Student: The target is a YqaJ viral recombinase domain-containing protein from unclassified Candidatus Gastranaerophilales.

Target sequence: MIIHNEIKQGSKEWYDIKKLKFTASHASTILARGRGVQTLIKQMLAEYYSSGNYEEYSDKYKNSNMQRGNDYEAKARAVYELETGNKVQQVGFIETDEFEGCSPDGLVNEEGLLEIKNPNDNRFLQLILDEKIDKEYLDQMQMQIYVSKRAWCDFFAFNPNFTPCYYIKRIHADLGTQVALAQALQEAKEKLKSQKDILDKKLIAERSKNE

Starting minibinder sequence: SLKEILTRIAEIGEENRDDPYGTPEDRAEYQALADALAANRPNYKGDDRKASDDAYDRVQAFLAK

The predicted pose of the binder on its target:
């Protein structure tokens, strides 16, 4: 397991290191298997061989929207630390092998993770009313737990338009989901490797263009 | 087979995702599946052994609760 503390999430380096890796945002797709995983693998291979996809990381793309998103995350993290007393270590990317990784919003102490969401007013209110976290977020956090080998992830929903401005719930590793992820990831990686081997014989990878 | 054992562990978990301890019946089945992994461990090699060991450890940690 390699932890990249120096890589900033959203940077060109961050997008580059994520190439050809199944990440936690894909967890629900990976678990469902089938056509969704096949489409995901094709997209990952396209991003790896194509020269066009990293243009999304241009300096103009880091405009005021990116700055405002970073400000919300920093405020949420500060509120989390204040309310829980926990210390958060920011991380860029965690990888366990060539084809697997995650980008939690933070490491918490020695055993935990932090995942911050910024729901709109309607979604935040609904979360307060029913205390139900979307399956996609649960699957995402389970994959972060899986990759990092940590015990839990604090789900922290932050909306500064409300008082209190947050909802927090600790999500522990779920045995069935952890075993299903291990199996689904192995199957997905085998398919990715097989298709990459075919494409390596037919295409010139993007990184081979630079001298 | 290893794939069948791993699939069954995952299926039990999905059926009881909201139960952090599992029913007595599920816990008994988890123990039987862990025992099958242990009994077949000498036959597993490479990636299969890694997958078997990972699943065994996760089941045992769950049952220890």
């Amino acid at each position: 397991m390699i932890i990249h503390n120096e890589i900033k999430q959203g940077s060109k380096e961050w997008y580059d290191i994520k190439k050809l890796k199944f990440t936690a945002s894909h967890a629900s797709t990976i678990l469902a298997r089938g056509r969704g995983v096949q489409t995901l693998i094709k997209q990952m291979l396209a991003e790896y061989y194509s020269s066009g996809n990293y243009e999304e990381y241009s300096d103009k793309y880091k405009n005021s929207n990116m700055q405002r998103g970073n400000d919300y995350e920093a405020k949420a993290r500060a509120v989390y630390e204040l309310e829980t007393g926990n210390k958060v270590q920011q991380v860029g990317f965690i990888e366990t092998d060539e084809f697997e990784g995650c980008s939690p919003d933070g490491l918490v102490n020695e055993e935990g993770l932090l995942e911050i969401k910024n729901p709109n007013d309607n979604r935040f209110l609904q979360l307060i009313l029913d205390e139900k976290i979307d399956k996609e977020y649960l699957d995402q956090m389970q994959m972060q737990i899986y990759v990092s080998k940590r015990a839990w992830c604090d789900f922290f929903a932050f909306n500064p338009n409300f008082t209190p401005c947050y909802y927090i719930k600790r999500i522990h590793a779920d045995l069935g989901t952890q075993v299903a992820l291990a199996q689904a990831l192995q199957e997905a990686k085998e398919k990715l490797k097989s298709q990459k081997d075919i494409l390596d014989k037919k295409l010139i990878a993007e990184r081979s263009k630079n001298e | 087979s290893l794939k069948e054992i791993l699939t069954r562990i995952a299926e039990i978990g999905e059926e009881n995702r909201d139960d952090p301890y599992g029913t007595p019946e599920d816990r008994a089945e988890y123990q039987a599946l862990a025992d099958a992994l242990a009994a077949n461990r000498p036959n597993y090699k490479g990636d299969d052994r890694k997958a078997s060991d990972d699943a065994y450890d996760r089941v045992q940690a769950f049952l220890a609760k």

Tutor: Every structure and binding effect we discuss is computed rather than measured.

Student: Does K3E in the binder make its association with the target less stable?

Tutor: Yes, association is predicted to become less stable. The mutation reverses a charge in helix 1, but neither version has a reliable placement on the target, so contacts cannot explain the decline. The starting design remains our template, the best design so far and the one each mutation is made on.

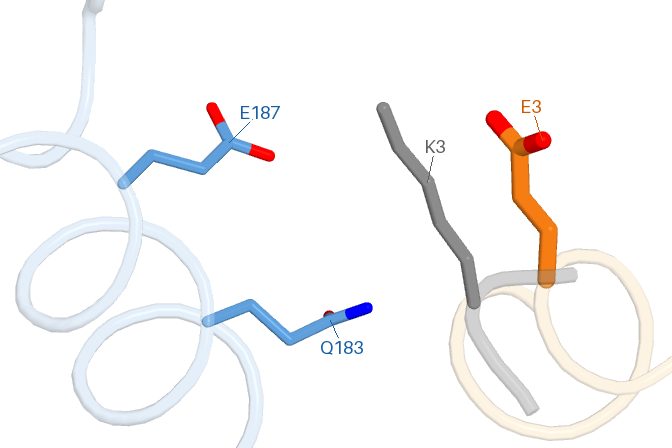
Binder mutation K3E with target Q183 and E187, showing the old side chain in gray, the new one in orange and target residues in blue. Here and below, any dashes link polar atoms that lie close in one sampled model; the text goes by what most predictions agree on, which may be fewer bonds.

Student: Is R58L likely to be harmful to binding?

Tutor: No, it is likely very beneficial. With arginine at this helix 3 position, the binder has no convincing docked arrangement. With leucine it has one, in which L58 rests against target Y146 and Q178. A compact hydrophobic side chain probably suits the tyrosine ring and the glutamine's methylene groups better than a long, charged one. This variant becomes the template.

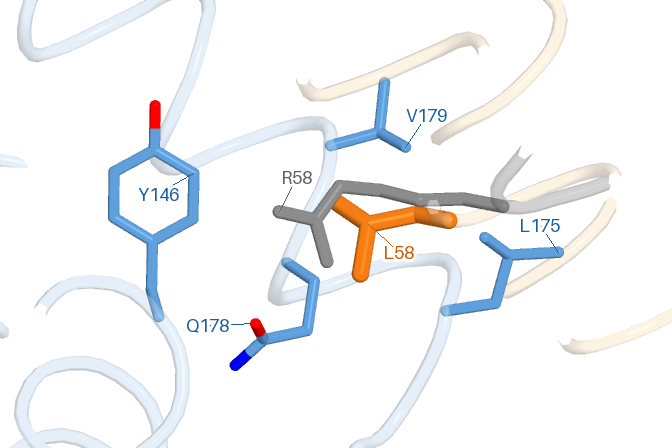
Binder mutation R58L with target Y146, L175, Q178 and V179.

Student: What happens to binding when the binder carries D48H?

Tutor: It probably deteriorates sharply. In the template, D48 on helix 3 hydrogen-bonds to target Q186, whereas the histidine variant cannot be placed with confidence. The rigid ring may fit poorly beside that glutamine, though this is only an inference. The template is unchanged.

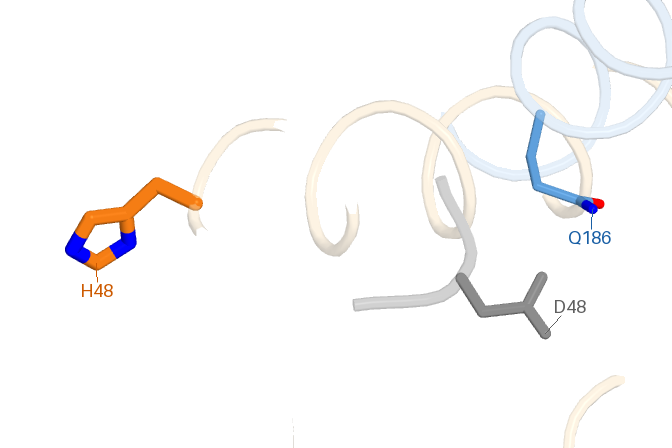
Binder mutation D48H, laid onto the template's pose, with target Q186.

Student: What's R17L likely to do to binding?

Tutor: Likely diminish it greatly. From a binder loop, R17 lies against target D174, forms a salt bridge with it and hydrogen-bonds to target T177. Leucine can make neither polar interaction and only grazes D174. Binder A10 also loses contact with target A180, and a new backbone hydrogen bond between binder K3 and target Q183 apparently cannot compensate. R17 stays.

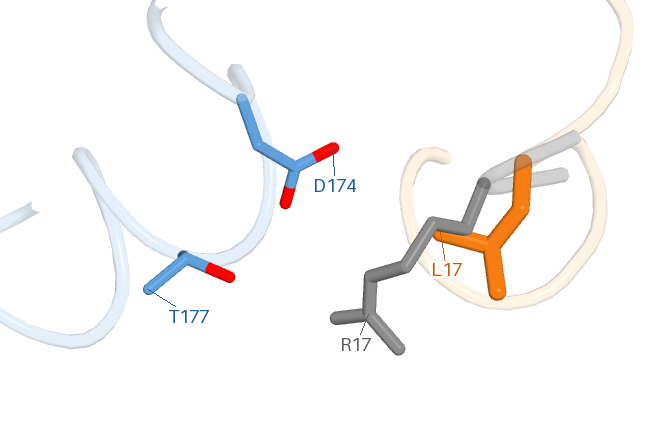
Binder mutation R17L with target D174 and T177.

Student: I'm tempted to drop D47S from the panel. Would that mean missing a better binder?

Tutor: No, drop it; predicted binding declines. D47, on binder helix 3, touches target K189 and forms a salt bridge with target K193, although it also sits near the target's negatively charged D97. Serine removes that repulsion but gives up the bridge, and merely brushes target Q186, K189 and E190. The attraction seems to be worth more than the repulsion costs.

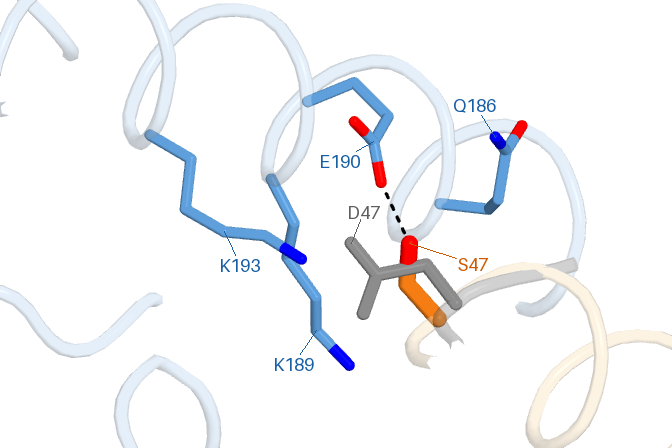
Binder mutation D47S with target Q186, K189, E190 and K193.

Student: Tell me whether the V59I variant gains or loses affinity for the target.

Tutor: It is predicted to lose a great deal. V59 in binder helix 3 makes only glancing contact with target L175, yet with isoleucine no dependable binding mode emerges. So slight a contact does not explain why one extra carbon costs so much. The template keeps valine.

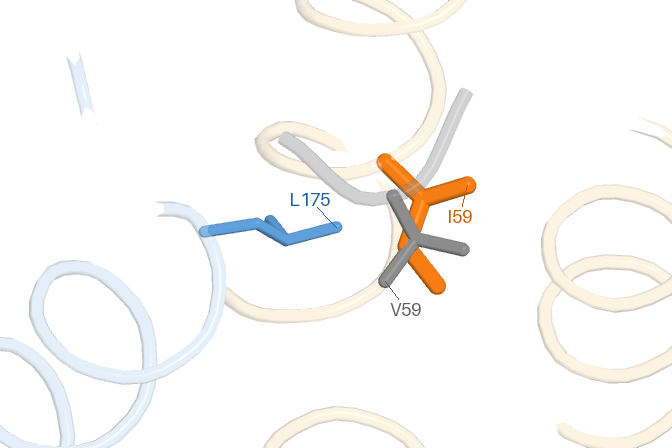
Binder mutation V59I with target L175.

Student: Does L6V make the association less stable?

Tutor: Yes, the modelled association becomes far less stable. L6 in binder helix 1 nestles against target V179 and Q183, and with valine the docking becomes uncertain. Valine is shorter and branches next to the backbone, so it may both fall short of the target and support the helix less well. L6 is retained.

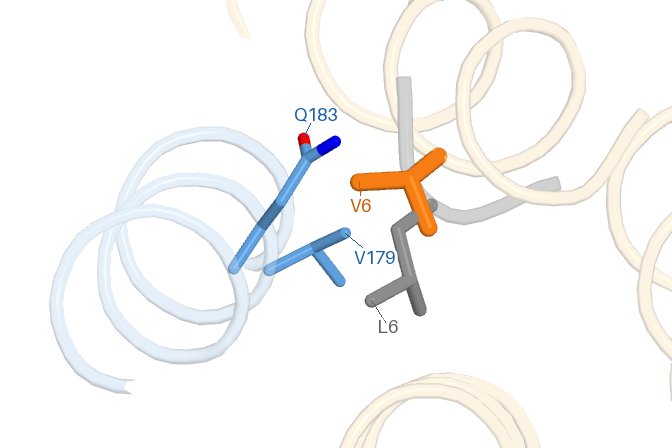
Binder mutation L6V with target V179 and Q183.

Student: Is I9F likely to be harmful to binding?

Tutor: Yes, likely very harmful. I9, also in binder helix 1, makes hydrophobic contact with target V179, while the phenylalanine variant has no well-defined position on the target. Both side chains are nonpolar, which suggests that the ring's size or shape is the problem. Isoleucine stays.

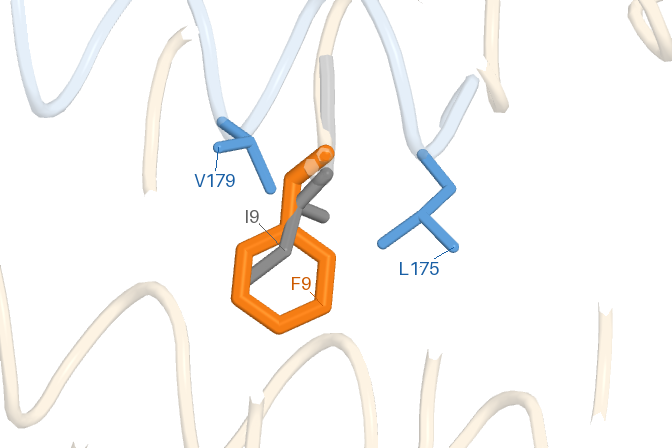
Binder mutation I9F with target L175 and V179.

Student: What happens to binding when the binder carries L58M?

Tutor: It probably deteriorates a lot. Methionine meets target Y146 and Q178 from helix 3, as leucine does, although binder R17 no longer packs against target D174. That difference hardly accounts for so large a drop. Perhaps flexible methionine costs more to hold in place, or fills the site less snugly. The template keeps L58.

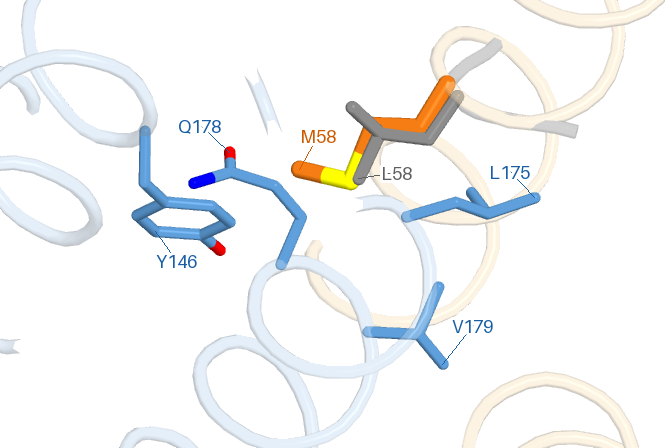
Binder mutation L58M with target Y146, L175, Q178 and V179.

Student: What's A55V likely to do to binding?

Tutor: Likely enhance it. Both residues contact target V179 from helix 3, and valine's additional methyl groups may fill the space more fully. Other contacts shift too. Binder K3 gains a backbone hydrogen bond to target Q183, binder A10 meets V179 as binder L6 leaves it, and binder K50 loses its hydrogen bond to target Y146. The benefit may therefore involve the wider interface. A55V joins R58L in the template.

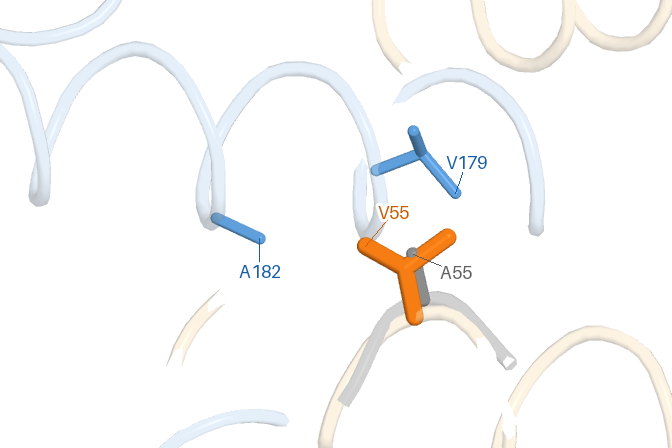
Binder mutation A55V with target V179 and A182.

Student: Would I miss a better binder by leaving T7S off the panel?

Tutor: No, it is expected to bind about the same. Threonine and serine at this helix 1 position both hydrogen-bond to target Q183. Their shared hydroxyl is presumably what matters, with threonine's methyl group adding little. The template keeps T7.

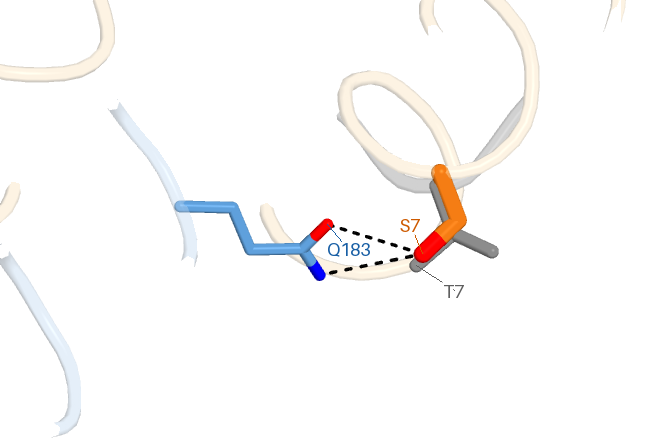
Binder mutation T7S with target Q183.

Student: Tell me whether the D48K variant gains or loses affinity.

Tutor: It gains predicted affinity. Aspartate's hydrogen bond to target Q186 gives way to lysine packing against that same residue. Next door on helix 3, binder D47 gains contact with Q186 and a salt bridge to target K189, though it also nears the like charge of target E190.

The hydrogen bond thus looks dispensable, and its loss alone is unlikely to explain D48H. Lysine's flexible chain may lie along Q186 in a way histidine's ring cannot, although the two mutations sit on different templates. D48K is carried forward.

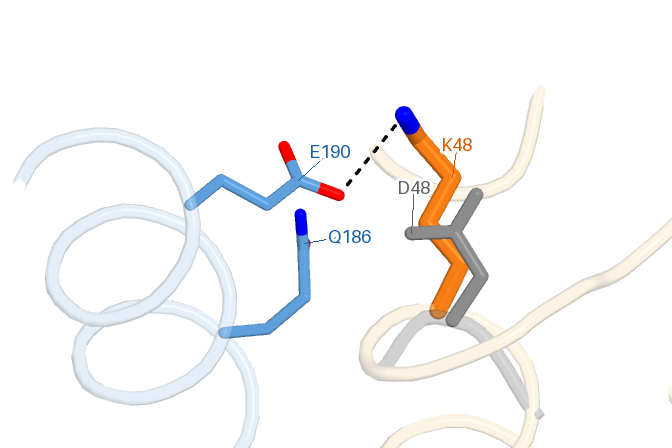
Binder mutation D48K with target Q186 and E190.

Student: Does D54I make the association less stable?

Tutor: Yes, far less stable in the prediction. D54 on binder helix 3 lies against target Y146, hydrogen-bonds to it and forms a salt bridge with target K149. Isoleucine offers neither a charge nor a side-chain acceptor, which plausibly explains why the variant lacks a trustworthy docked structure. D54 stays.

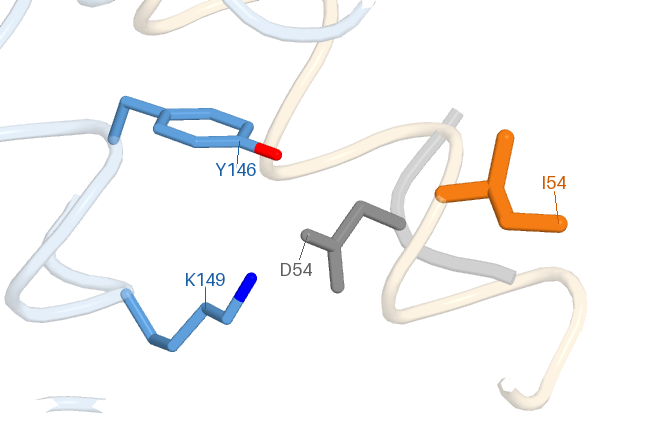
Binder mutation D54I, laid onto the template's pose, with target Y146 and K149.

Student: Is A51S likely to be harmful to binding?

Tutor: Yes, likely severely so. A51 in binder helix 3 sits against target Q186, and with serine the binder's placement is no longer clear. The added hydroxyl might be buried without a good partner, or serine might weaken the helix, but the contacts do not settle the cause. Alanine is kept.

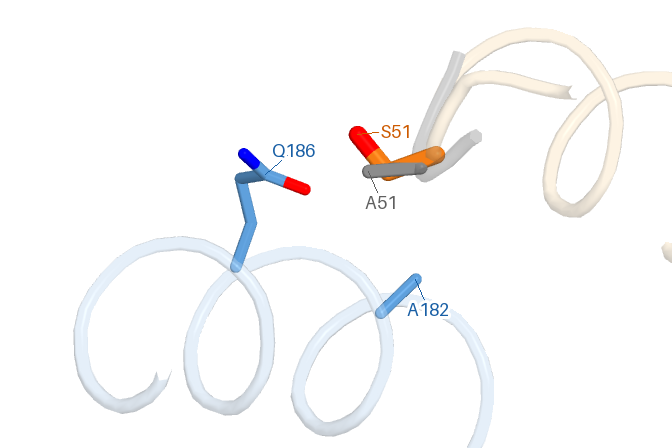
Binder mutation A51S with target A182 and Q186.

Student: What happens to binding when the binder carries V55M?

Tutor: It probably deteriorates greatly. V55 presses on target V179 from helix 3, whereas methionine leaves the complex poorly defined. Taken with A55V, this suggests a space of limited size, which alanine underfills, valine suits and methionine overruns. V55 remains.

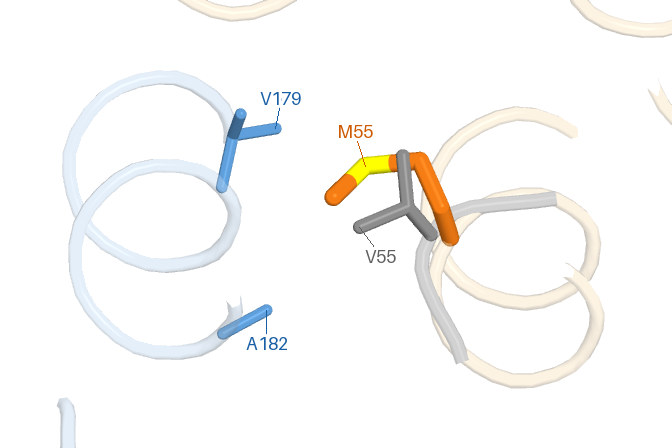
Binder mutation V55M with target V179 and A182.

Student: Which design comes out best overall?

Tutor: The one carrying D48K, A55V and R58L. It is predicted to bind far better than the starting design, and its interface is modelled with confidence.

Final sequence: SLKEILTRIAEIGEENRDDPYGTPEDRAEYQALADALAANRPNYKGDKRKASDDVYDLVQAFLAK

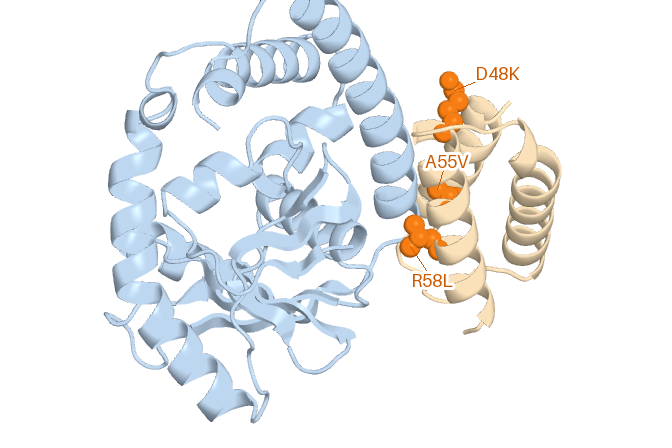
The final complex, with the target in pale blue, the binder in pale orange and the side chains that differ from the start as orange spheres.

Student: So what does this target want from a binder?

Tutor: The predictions favor closely fitted nonpolar side chains on binder helices 1 and 3. That means leucine at 58 against target Y146 and Q178, valine at 55 and isoleucine at 9 against target V179, leucine at 6 against target Q183, and alanine at 51 against target Q186. Binder A10 also meets target V179 and A180, and binder Y30 and F62 cover target L175, but no variant tests those positions.

Around that packing, they favor complementary polar groups on the binder: arginine at 17 for target D174 and T177, aspartate at 54 for target Y146 and K149, and aspartate at 47 for target K189 and K193. Threonine or serine at 7 serves target Q183, and lysine is preferred at 48, beside target Q186.

They argue against removing those salt bridges, adding bulk at binder positions 9 or 59, shortening leucine at 6, or using methionine at 55 or 58. Arginine at 58, histidine at 48 and serine at 51 are also disfavored, as is glutamate at 3 in the starting design. Even a conservative mutation can be costly in these predictions, so size and shape appear to matter along with chemical class.